# Side-chain replacements in an antibody Fv against a GIY-YIG nuclease family protein

The target was a GIY-YIG nuclease family protein from Zooshikella ganghwensis.

Target sequence: MVKAAIQLNRYTSIKQASVHLLLMKKEPPTQQNWFVYLIDSDAGLYCGITTNVNRRFSEHLSGKGAKFFRRAAPKQIVYVECCANRADASQRENQIKRLTRKQKLQLIANTQ

Starting Fv, with heavy (H:) and light (L:) chains each numbered sequentially: VH: EVQLVESGGGLVQPGGSLRLSCAASGYTFSGRSFHWVRQAPGKGLEWVGYNNAYYGVENYNEKFKGRFTISSDKSKNTAYLQMNSLRAEDTAVYYCSRIGLGQGFAYWGQGTLVTVSS VL: DIQMTQSPSSLSASVGDRVTITCRASQAINNQLAWYQQKPGKAPKLLIYSVSRLQTGVPSRFSGSGSGTDFTLTISSLQPEDFATYYCQENGLNSATFGQGTKVEIK

The two are predicted to dock like this:
């Protein structure tokens, strides 16, 4: 039961992240879309930025992404936030990285 | 499509208790939170708090701590607002809400009226 | 604890007018700021999220801007159906705060 629920959550999270990115792509083209995101894994919550969350998640999953995932595979995207540009996304990434695990879970729960 | 329906509002005496429910339907990620927002007659919107049973976290507007408790039942896709020691100023329409994909409160119920009066 | 203060509290305008509503945070906030429209007897409706992003189905005459502590909702050409109360709202780490509202009345 627990293993089946975990597998279902992974599949569901990938689909939900895809829907998030599709909705974001429909926004006005005058803004360069950058995203800050959190990915859940057995090694902890990973924070990064990208212009395409689904592509970046696939890179992490296939081993072509961050070294962080060499010890534990990415499970699912649990947070996505759209930022106006790369500088804002990078600044936000730094803010989120300074949070404790409990604070990251609160951010996810309060805003997703 | 996500739909939210509040229930359990009504007339209650000061000092009394009331439990509101919010049933969600449609496709949802089980890790999503329920928020409660209230609006007193002729007044603005006031955030009450949230609960997330998946992550085991919750928080409240400081104004309501100790009197209001938000809980949720993942199996029923339902949230509850338990209100105790009710006062006349708690008279309001109570909404449940969820964050949308774009990070605003995109989903709202119709609201349920709570009247606290002798 | 962040306070959100809207200006003005109410205004009257004619159809076709450009309307501007401001929202000021008591301290700098991130870009998780939203605007809502509410008509009497109805639940709030999300107009704008993430400061400037238009919610699906919202007319393009609505726009949002700002950063730091100062944010603005603009209606470029007021329509009769825009008679409503407008709220700003921010999400903190573990909280949410609404502004007190701005009532827009048609002359």
């Amino acid at each position: 039961m627990v293993k089946a629920a975990i597998q279902l959550n992974r599949y569901t999270s990938i689909k939900q992240a895809s829907v998030h990115l599709l909705l974001m792509k429909k926004e006005p083209p005058t803004q360069q879309n950058w995203f800050v995101y959190l990915i859940d894994s057995d090694a902890g919550l990973y924070c990064g930025i990208t212009t395409n969350v689904n592509r970046r998640f696939s890179e992490h999953l296939s081993g072509k992404g961050a070294k962080f995932f060499r010890r534990a595979a990415p499970k699912q995207i649990v947070y996505v936030e759209c930022c106006a540009n790369r500088a804002d996304a990078s600044q936000r990434e730094n803010q989120i990285k300074r949070l404790t695990r409990k604070q990251k879970l609160q951010l996810i729960a309060n805003t997703q | 499509e996500v739909q939210l329906v509040e229930s359990g509002g009504g007339l209650v005496q000061p000092g009394g208790s009331l439990r509101l429910s919010c049933a969600a339907s449609g496709y949802t990620f089980s890790g999503r939170s329920f928020h409660w927002v209230r609006q007193a007659p002729g007044k603005g919107l006031e955030w009450v708090g949230y609960n997330n049973a998946y992550y085991g976290v919750e928080n409240y507007n400081e104004k309501f701590k100790g009197r209001f408790t938000i809980s949720s039942d993942k199996s029923k896709n339902t949230a509850y607002l338990q209100m105790n020691s009710l006062r006349a100023e708690d008279t309001a329409v109570y909404y449940c809400s969820r964050i949308g994909l774009g990070q605003g409160f995109a989903y709202w119920g119709q609201g349920t009226l709570v009247t606290v009066s002798s | 604890d962040i306070q959100m203060t809207q200006s003005p509290s109410s205004l009257s305008a004619s159809v076709g007018d450009r309307v501007t509503i401001t929202c000021r945070a008591s301290q700098a906030i991130n870009n998780q700021l939203a605007w809502y429209q509410q008509k009497p007897g109805k639940a709030p409706k999300l107009l704008i999220y993430s400061v400037s992003r238009l919610q699906t189905g919202v007319p393009s005459r609505f726009s949002g801007s700002g950063s730091g502590t100062d944010f603005t909702l603009t209606i470029s050409s007021l329509q009769p159906e825009d008679f409503a109360t407008y709220y700003c709202q921010e999400n903190g780490l573990n909280s949410a705060t609404f502004g007190q509202g701005t009532k827009v009345e048609i002359k």

All structures and outcomes here came from computation, and none from experiment.

## Step 1: H:F29M

H:Phe29, in CDR-H1, only grazed target Asn9. With methionine there, predicted affinity decreased, and the starting design remained the running best. The variant could not be placed reliably on the target; perhaps the aromatic ring had supported the loop's shape.

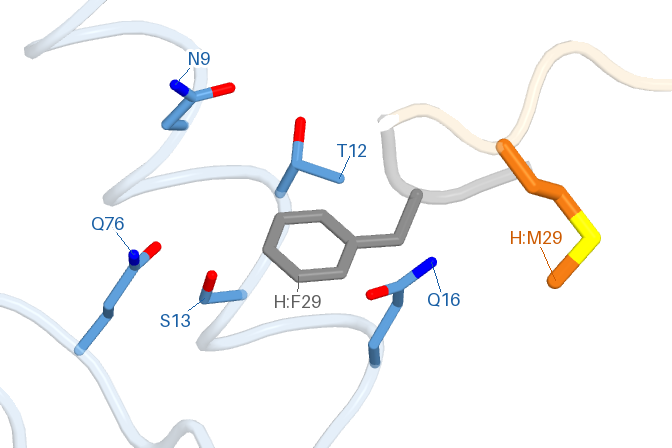
H:F29M overlaid on the earlier pose near target Asn9, Thr12 and Ser13, with the old side chain gray, the new orange and target residues blue. The close-ups each come from a single predicted structure, whose polar contacts are dashed; the text goes by what most predictions agree on, which may be fewer bonds.

## Step 2: H:V57Q and L:G92S

H:Val57, in CDR-H2, brushed target Leu105, Gln106 and Ala109, while the backbone of L:Gly92, in CDR-L3, hydrogen-bonded to target Asn110. The calculation strongly disfavored the pair, which was dropped. No dependable structure emerged. Serine might have distorted the bonding backbone, but either replacement could have been responsible.

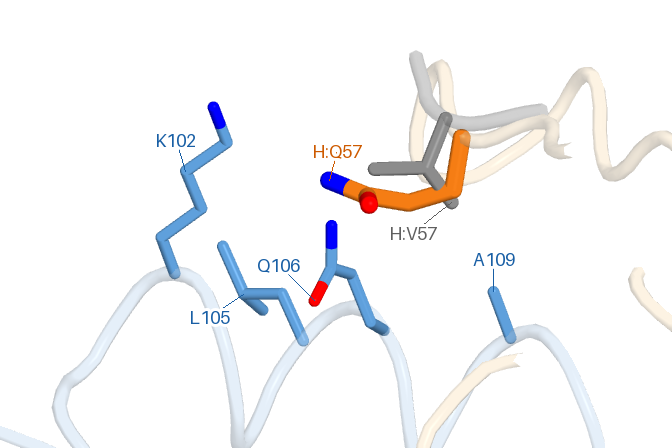
H:V57Q beside target Leu105, Gln106 and Ala109.

## Step 3: L:Q32R and L:L93M

L:Gln32, in CDR-L1, hydrogen-bonded to target Tyr79 and Glu81, and L:Leu93 rested against target Leu99, Gln103 and Leu107. The variant was expected to be a weaker binder and was set aside. Its placement was uncertain, so a poorer fit of the longer side chains was only a guess.

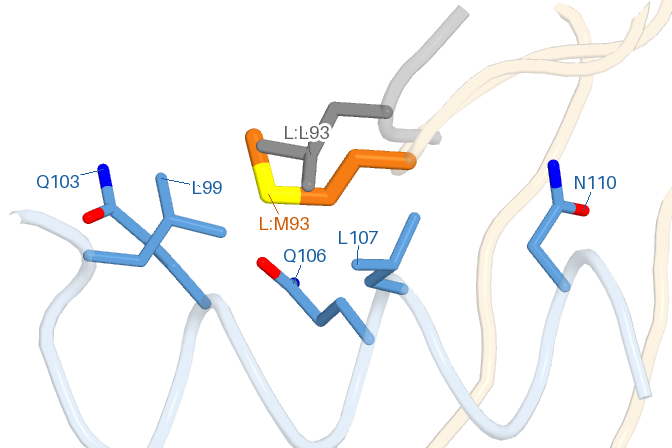
L:L93M among target Leu99, Gln103, Gln106 and Leu107.

## Step 4: H:S30D and L:S95T

H:Ser30 lightly touched target Asn9, and the backbone of L:Ser95 hydrogen-bonded to target Asn110. By the model, this variant was less likely to bind, and neither replacement was kept. Without a trustworthy structure, the contacts offered no explanation.

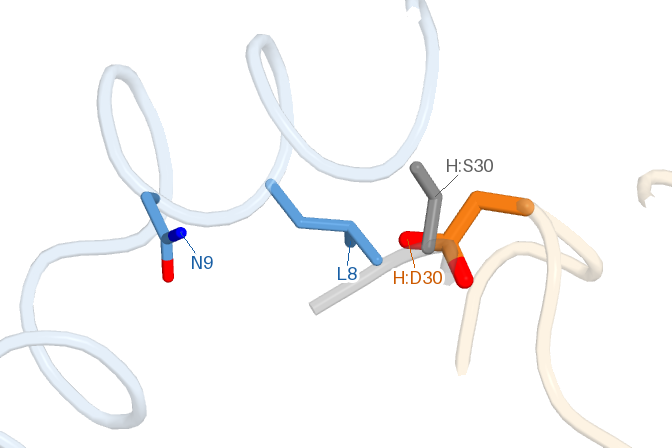
H:S30D near target Leu8 and Asn9.

## Step 5: H:G31T and L:N30S

H:Gly31 had no consistent target contact, and L:Asn30 just reached target Arg92. Predicted affinity increased, making this the running best.

H:Thr31 now grazed target Gln112, and L:Ser30 kept the faint contact with target Arg92. The binder shifted, and H:Ser33 gained a backbone-to-backbone hydrogen bond with target Gln112. The benefit may have come from this repositioning, though neither replacement was tested alone.

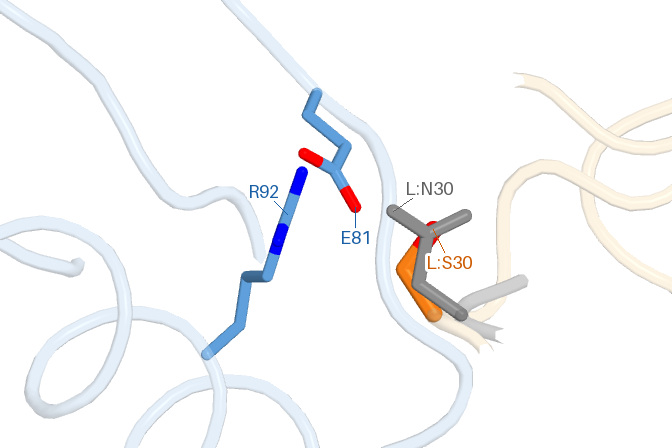
L:N30S near target Glu81 and Arg92.

## Step 6: H:G100Q

H:Gly100, in CDR-H3, made no lasting contact with the target. Glutamine was predicted to stabilize the complex greatly and was carried forward.

The new residue also lacked a steady partner, but the binder moved. H:Ser33 traded its bond with target Gln112 for one to the backbone of target Ala109, which lost its bond from H:Asn52. H:Tyr55 exchanged target Ala109 for Leu105, and H:Ile99 settled against target Gln112. Replacing a flexible glycine may have steadied the loop in a useful shape.

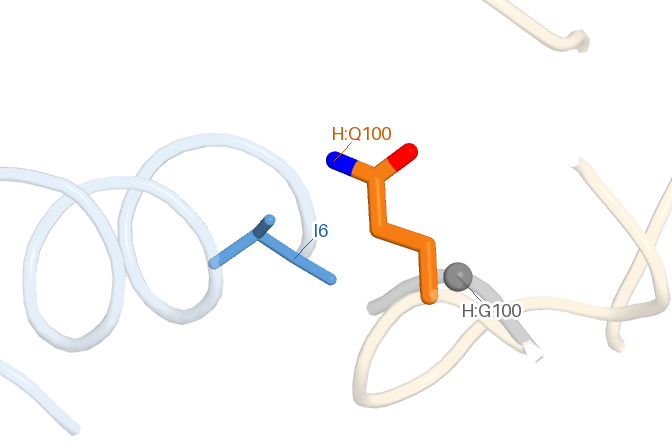
H:G100Q near target Ile6, with the earlier binder overlaid on the new pose.

## Step 7: H:Q103Y and L:T56W

H:Gln103, in CDR-H3, skimmed target Ile6 and Thr111, while L:Thr56, in CDR-L2, had no regular partner. Predicted affinity decreased sharply, and the pair was discarded.

H:Tyr103 only brushed target Phe35, Val80 and Cys82, and L:Trp56 leaned on target Lys26. Despite new contacts elsewhere, H:Gly102 lost its backbone bond to target Gln112, and L:Gln32 left target Thr111. The bulky rings may have pushed the binder into a poorer fit.

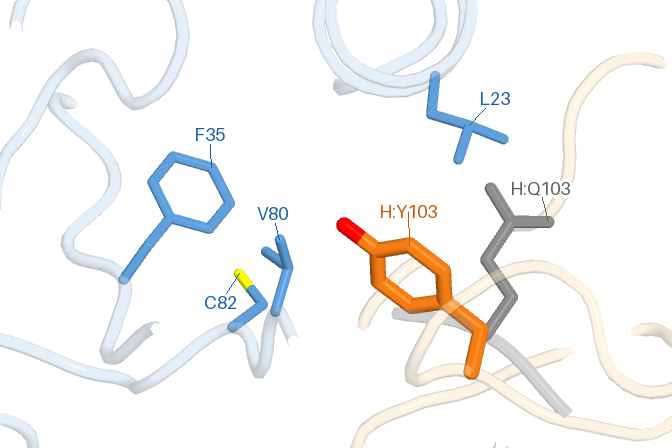
H:Q103Y near target Phe35, Val80 and Cys82, with the earlier binder overlaid on the new pose.

## Step 8: H:R32Y

H:Arg32, in CDR-H1, made glancing contact with target Gln112. Tyrosine left predicted affinity essentially unchanged and was not adopted.

The ring lay against target Gln112, and H:Ser33 regained its backbone bond there, but H:Leu101 and H:Gly102 lost their hold on that residue. The gains and losses plausibly cancelled.

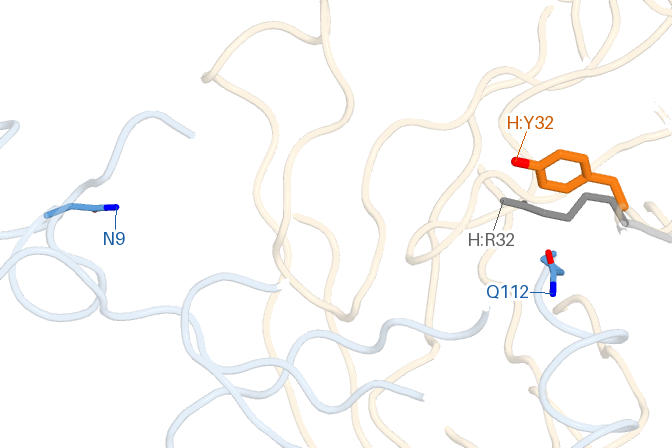
H:R32Y with target Asn9 and Gln112.

## Step 9: H:V57T and L:S50F

H:Val57 now sat against target Gln106, and L:Ser50, in CDR-L2, just touched target Cys82. The replacements were predicted to destabilize the complex, so the running best stood.

H:Thr57 kept the valine's contact, and L:Phe50 covered target Val80, Glu81 and Cys82. However, H:Leu101 left target Tyr79 and Gln112, and H:Gly102 switched its bond from target Gln112 to Thr111. The added packing may have come at the expense of CDR-H3's fit.

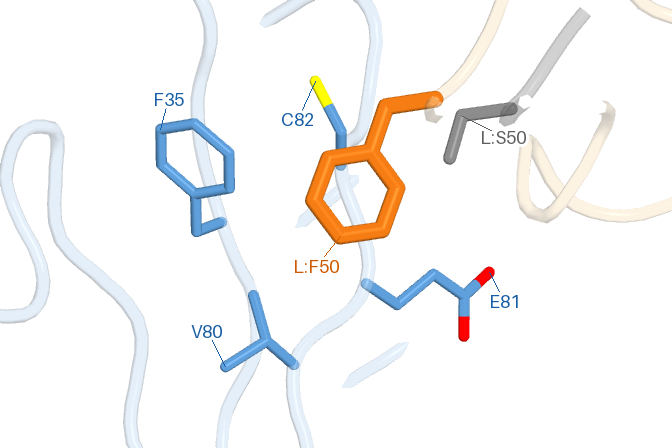
L:S50F beside target Val80, Glu81 and Cys82.

## Step 10: H:S33T and L:Q32S

H:Ser33 hydrogen-bonded to the backbone of target Ala109, while L:Gln32 bonded to target Tyr79 and lay against Thr111. Expected to be a much weaker binder, the variant went no further.

H:Thr33 preserved its bond and added packing, but L:Ser32 had no stable contact, and H:Leu101 and H:Gly102 released target Gln112. Serine was probably too short to reach target Tyr79, although crowding by the branched threonine could also have mattered.

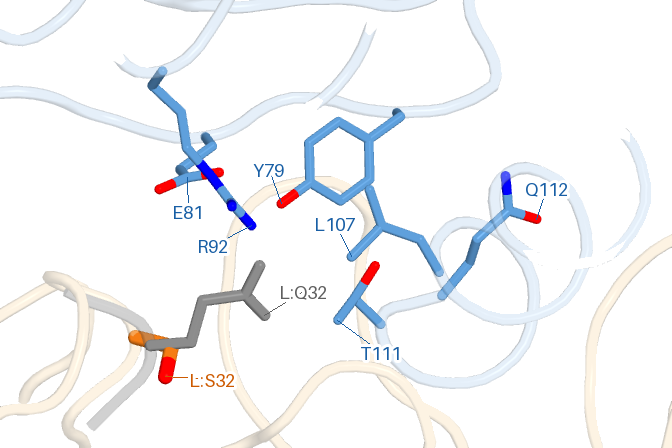
L:Q32S near target Tyr79, Glu81 and Thr111.

## Step 11: H:Q103S and L:Q32N

H:Gln103 still only skimmed target Ile6 and Thr111, and L:Gln32 still engaged target Tyr79 and Thr111. The calculation favored shortening both, and the variant became the running best.

L:Asn32 kept the hydrogen bond to target Tyr79, and H:Ser103 grazed target Thr111. As the binder shifted, L:Asn31 came against target Glu81, bonding through both backbone and side chain. Together, the smaller residues may have let CDR-L1 approach this target strand while retaining a bonding amide.

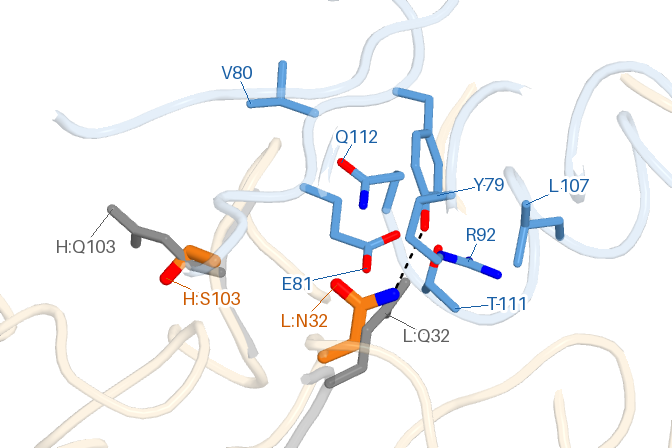
L:Q32N and H:Q103S with target Tyr79, Val80, Glu81 and Thr111.

## Step 12: H:S33H and H:Y55N

H:Ser33 bonded to the backbone of target Ala109, and H:Tyr55, in CDR-H2, covered target Leu105 and Ile108. The model made binding far less likely, and both replacements were rejected.

The binder adopted a different orientation, with H:His33 brushing target Val80, Glu81 and Cys82, and H:Asn55 bonding to the backbone of target Cys82. A bulkier residue at one site and a lost ring at the other plausibly spoiled the fit to the target helix.

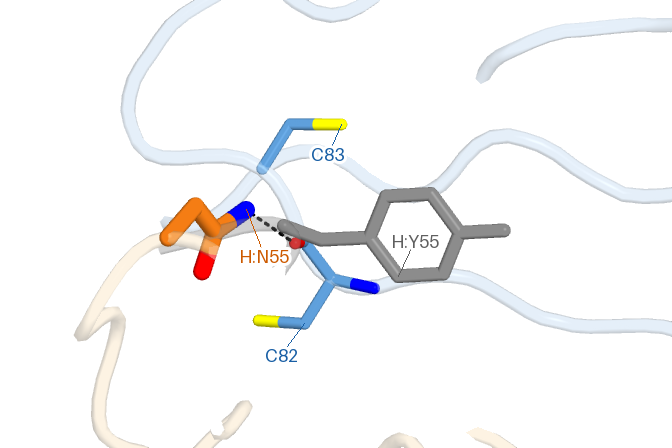
H:Y55N near target Cys82 and Cys83, with the earlier binder overlaid on the new pose.

## Step 13: L:A96R

L:Ala96, in CDR-L3, made slight contact with target Asn110. Arginine brought a large decrease in predicted affinity and was not retained. No reliable arrangement was found, but a long, charged side chain probably lacked room so near target Asn110.

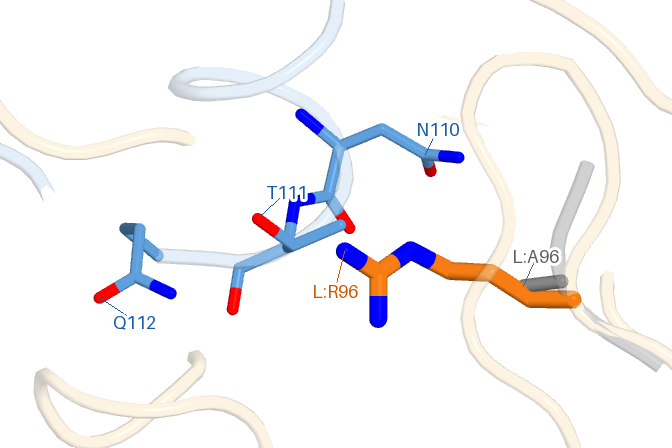
L:A96R overlaid on the earlier pose near target Asn110, Thr111 and Gln112.

## Step 14: L:N91F and L:S95F

L:Asn91 bonded to the backbone of target Asn110 and rested on Thr111, while L:Ser95 bonded to target Asn110 through its own backbone. Predicted affinity stayed about level, leaving the running best in place.

L:Phe91 lay against both target residues, and L:Phe95 kept the backbone bond, which needed no serine hydroxyl. H:His35 gained a bond to the backbone of target Asn110. The new contacts may have offset the lost asparagine bond.

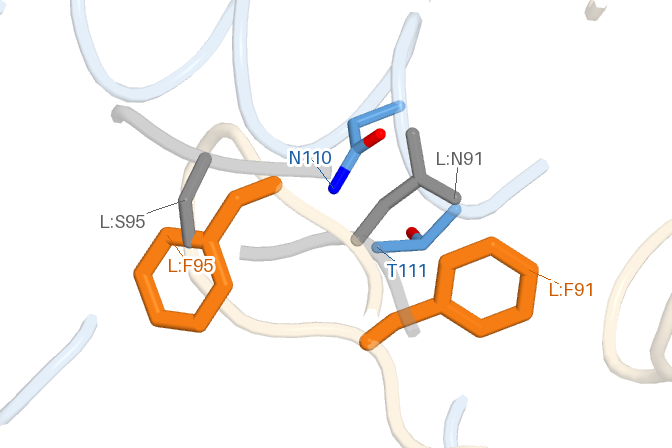
L:N91F and L:S95F around target Asn110 and Thr111.

## Step 15: H:H35F and L:N32H

H:His35 sat against target Asn110, and L:Asn32 hydrogen-bonded to target Tyr79. The pair was predicted to destabilize the complex severely and was dropped.

H:Phe35 kept its contact. L:His32 pressed against target Tyr79, Glu81 and Thr111, but its hydrogen bond went to the backbone of target Val80. H:Leu101 lost target Val78, Tyr79 and Val80, suggesting that displacement of CDR-H3 from this strand was costly, whichever replacement caused it.

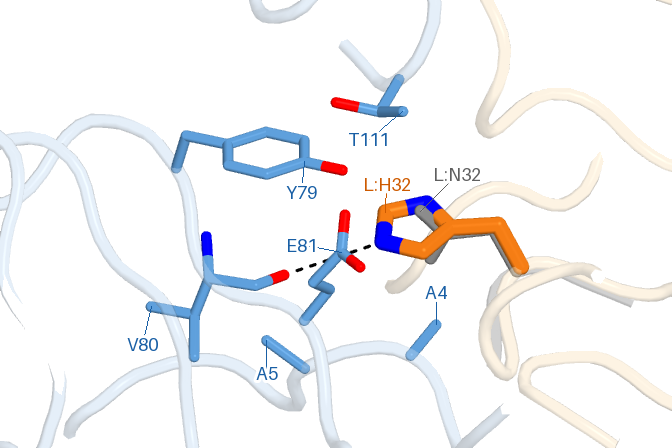
L:N32H near target Tyr79, Val80 and Glu81, with the earlier binder overlaid on the new pose.

## The final design and what the predictions favored

The overall best came from step 11 and carried H:G31T, H:G100Q, H:Q103S, L:N30S and L:Q32N. It was expected to be a much stronger binder than the start, and its interface was modelled with confidence.

Final sequence: VH: EVQLVESGGGLVQPGGSLRLSCAASGYTFSTRSFHWVRQAPGKGLEWVGYNNAYYGVENYNEKFKGRFTISSDKSKNTAYLQMNSLRAEDTAVYYCSRIQLGSGFAYWGQGTLVTVSS VL: DIQMTQSPSSLSASVGDRVTITCRASQAISNNLAWYQQKPGKAPKLLIYSVSRLQTGVPSRFSGSGSGTDFTLTISSLQPEDFATYYCQENGLNSATFGQGTKVEIK

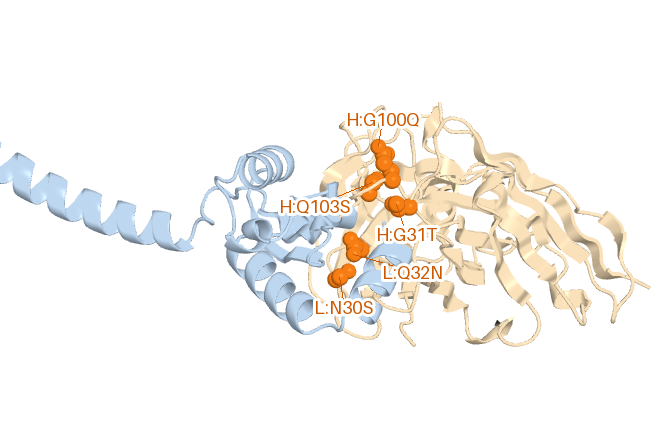
The final complex, with the target pale blue, the binder pale orange and side chains that differ from the start as orange spheres.

The predictions favored a binder that held the target's C-terminal helix and a nearby strand together. At the helix, small, polar H:Ser33 bonded to the backbone of target Ala109, while aromatic H:Tyr50 and H:Tyr55 and nonpolar H:Ile99 and L:Leu93 supplied packing. Target Asn110 was surrounded by H:His35, L:Asn91 and the backbones of L:Gly92 and L:Ser95; paired phenylalanines at L:91 and L:95 were tolerated without gain.

At the strand, the favored arrangement put hydrophobic H:Leu101 over target Val78, Tyr79 and Val80, with amides at L:31 and L:32 bonding to target Glu81 and Tyr79, respectively. Glutamine at H:100 apparently helped indirectly, and a small residue at H:103 was favored alongside L:Asn32.

The calculations argued against arginine at L:96 and methionine at H:29. Less certainly, because these replacements came in pairs, they disfavored enlarging H:Ser33 or L:Gly92, losing the H:Tyr55 ring or the L:32 amide, making H:Val57 polar, and adding aromatic bulk at H:103, L:50 or L:56.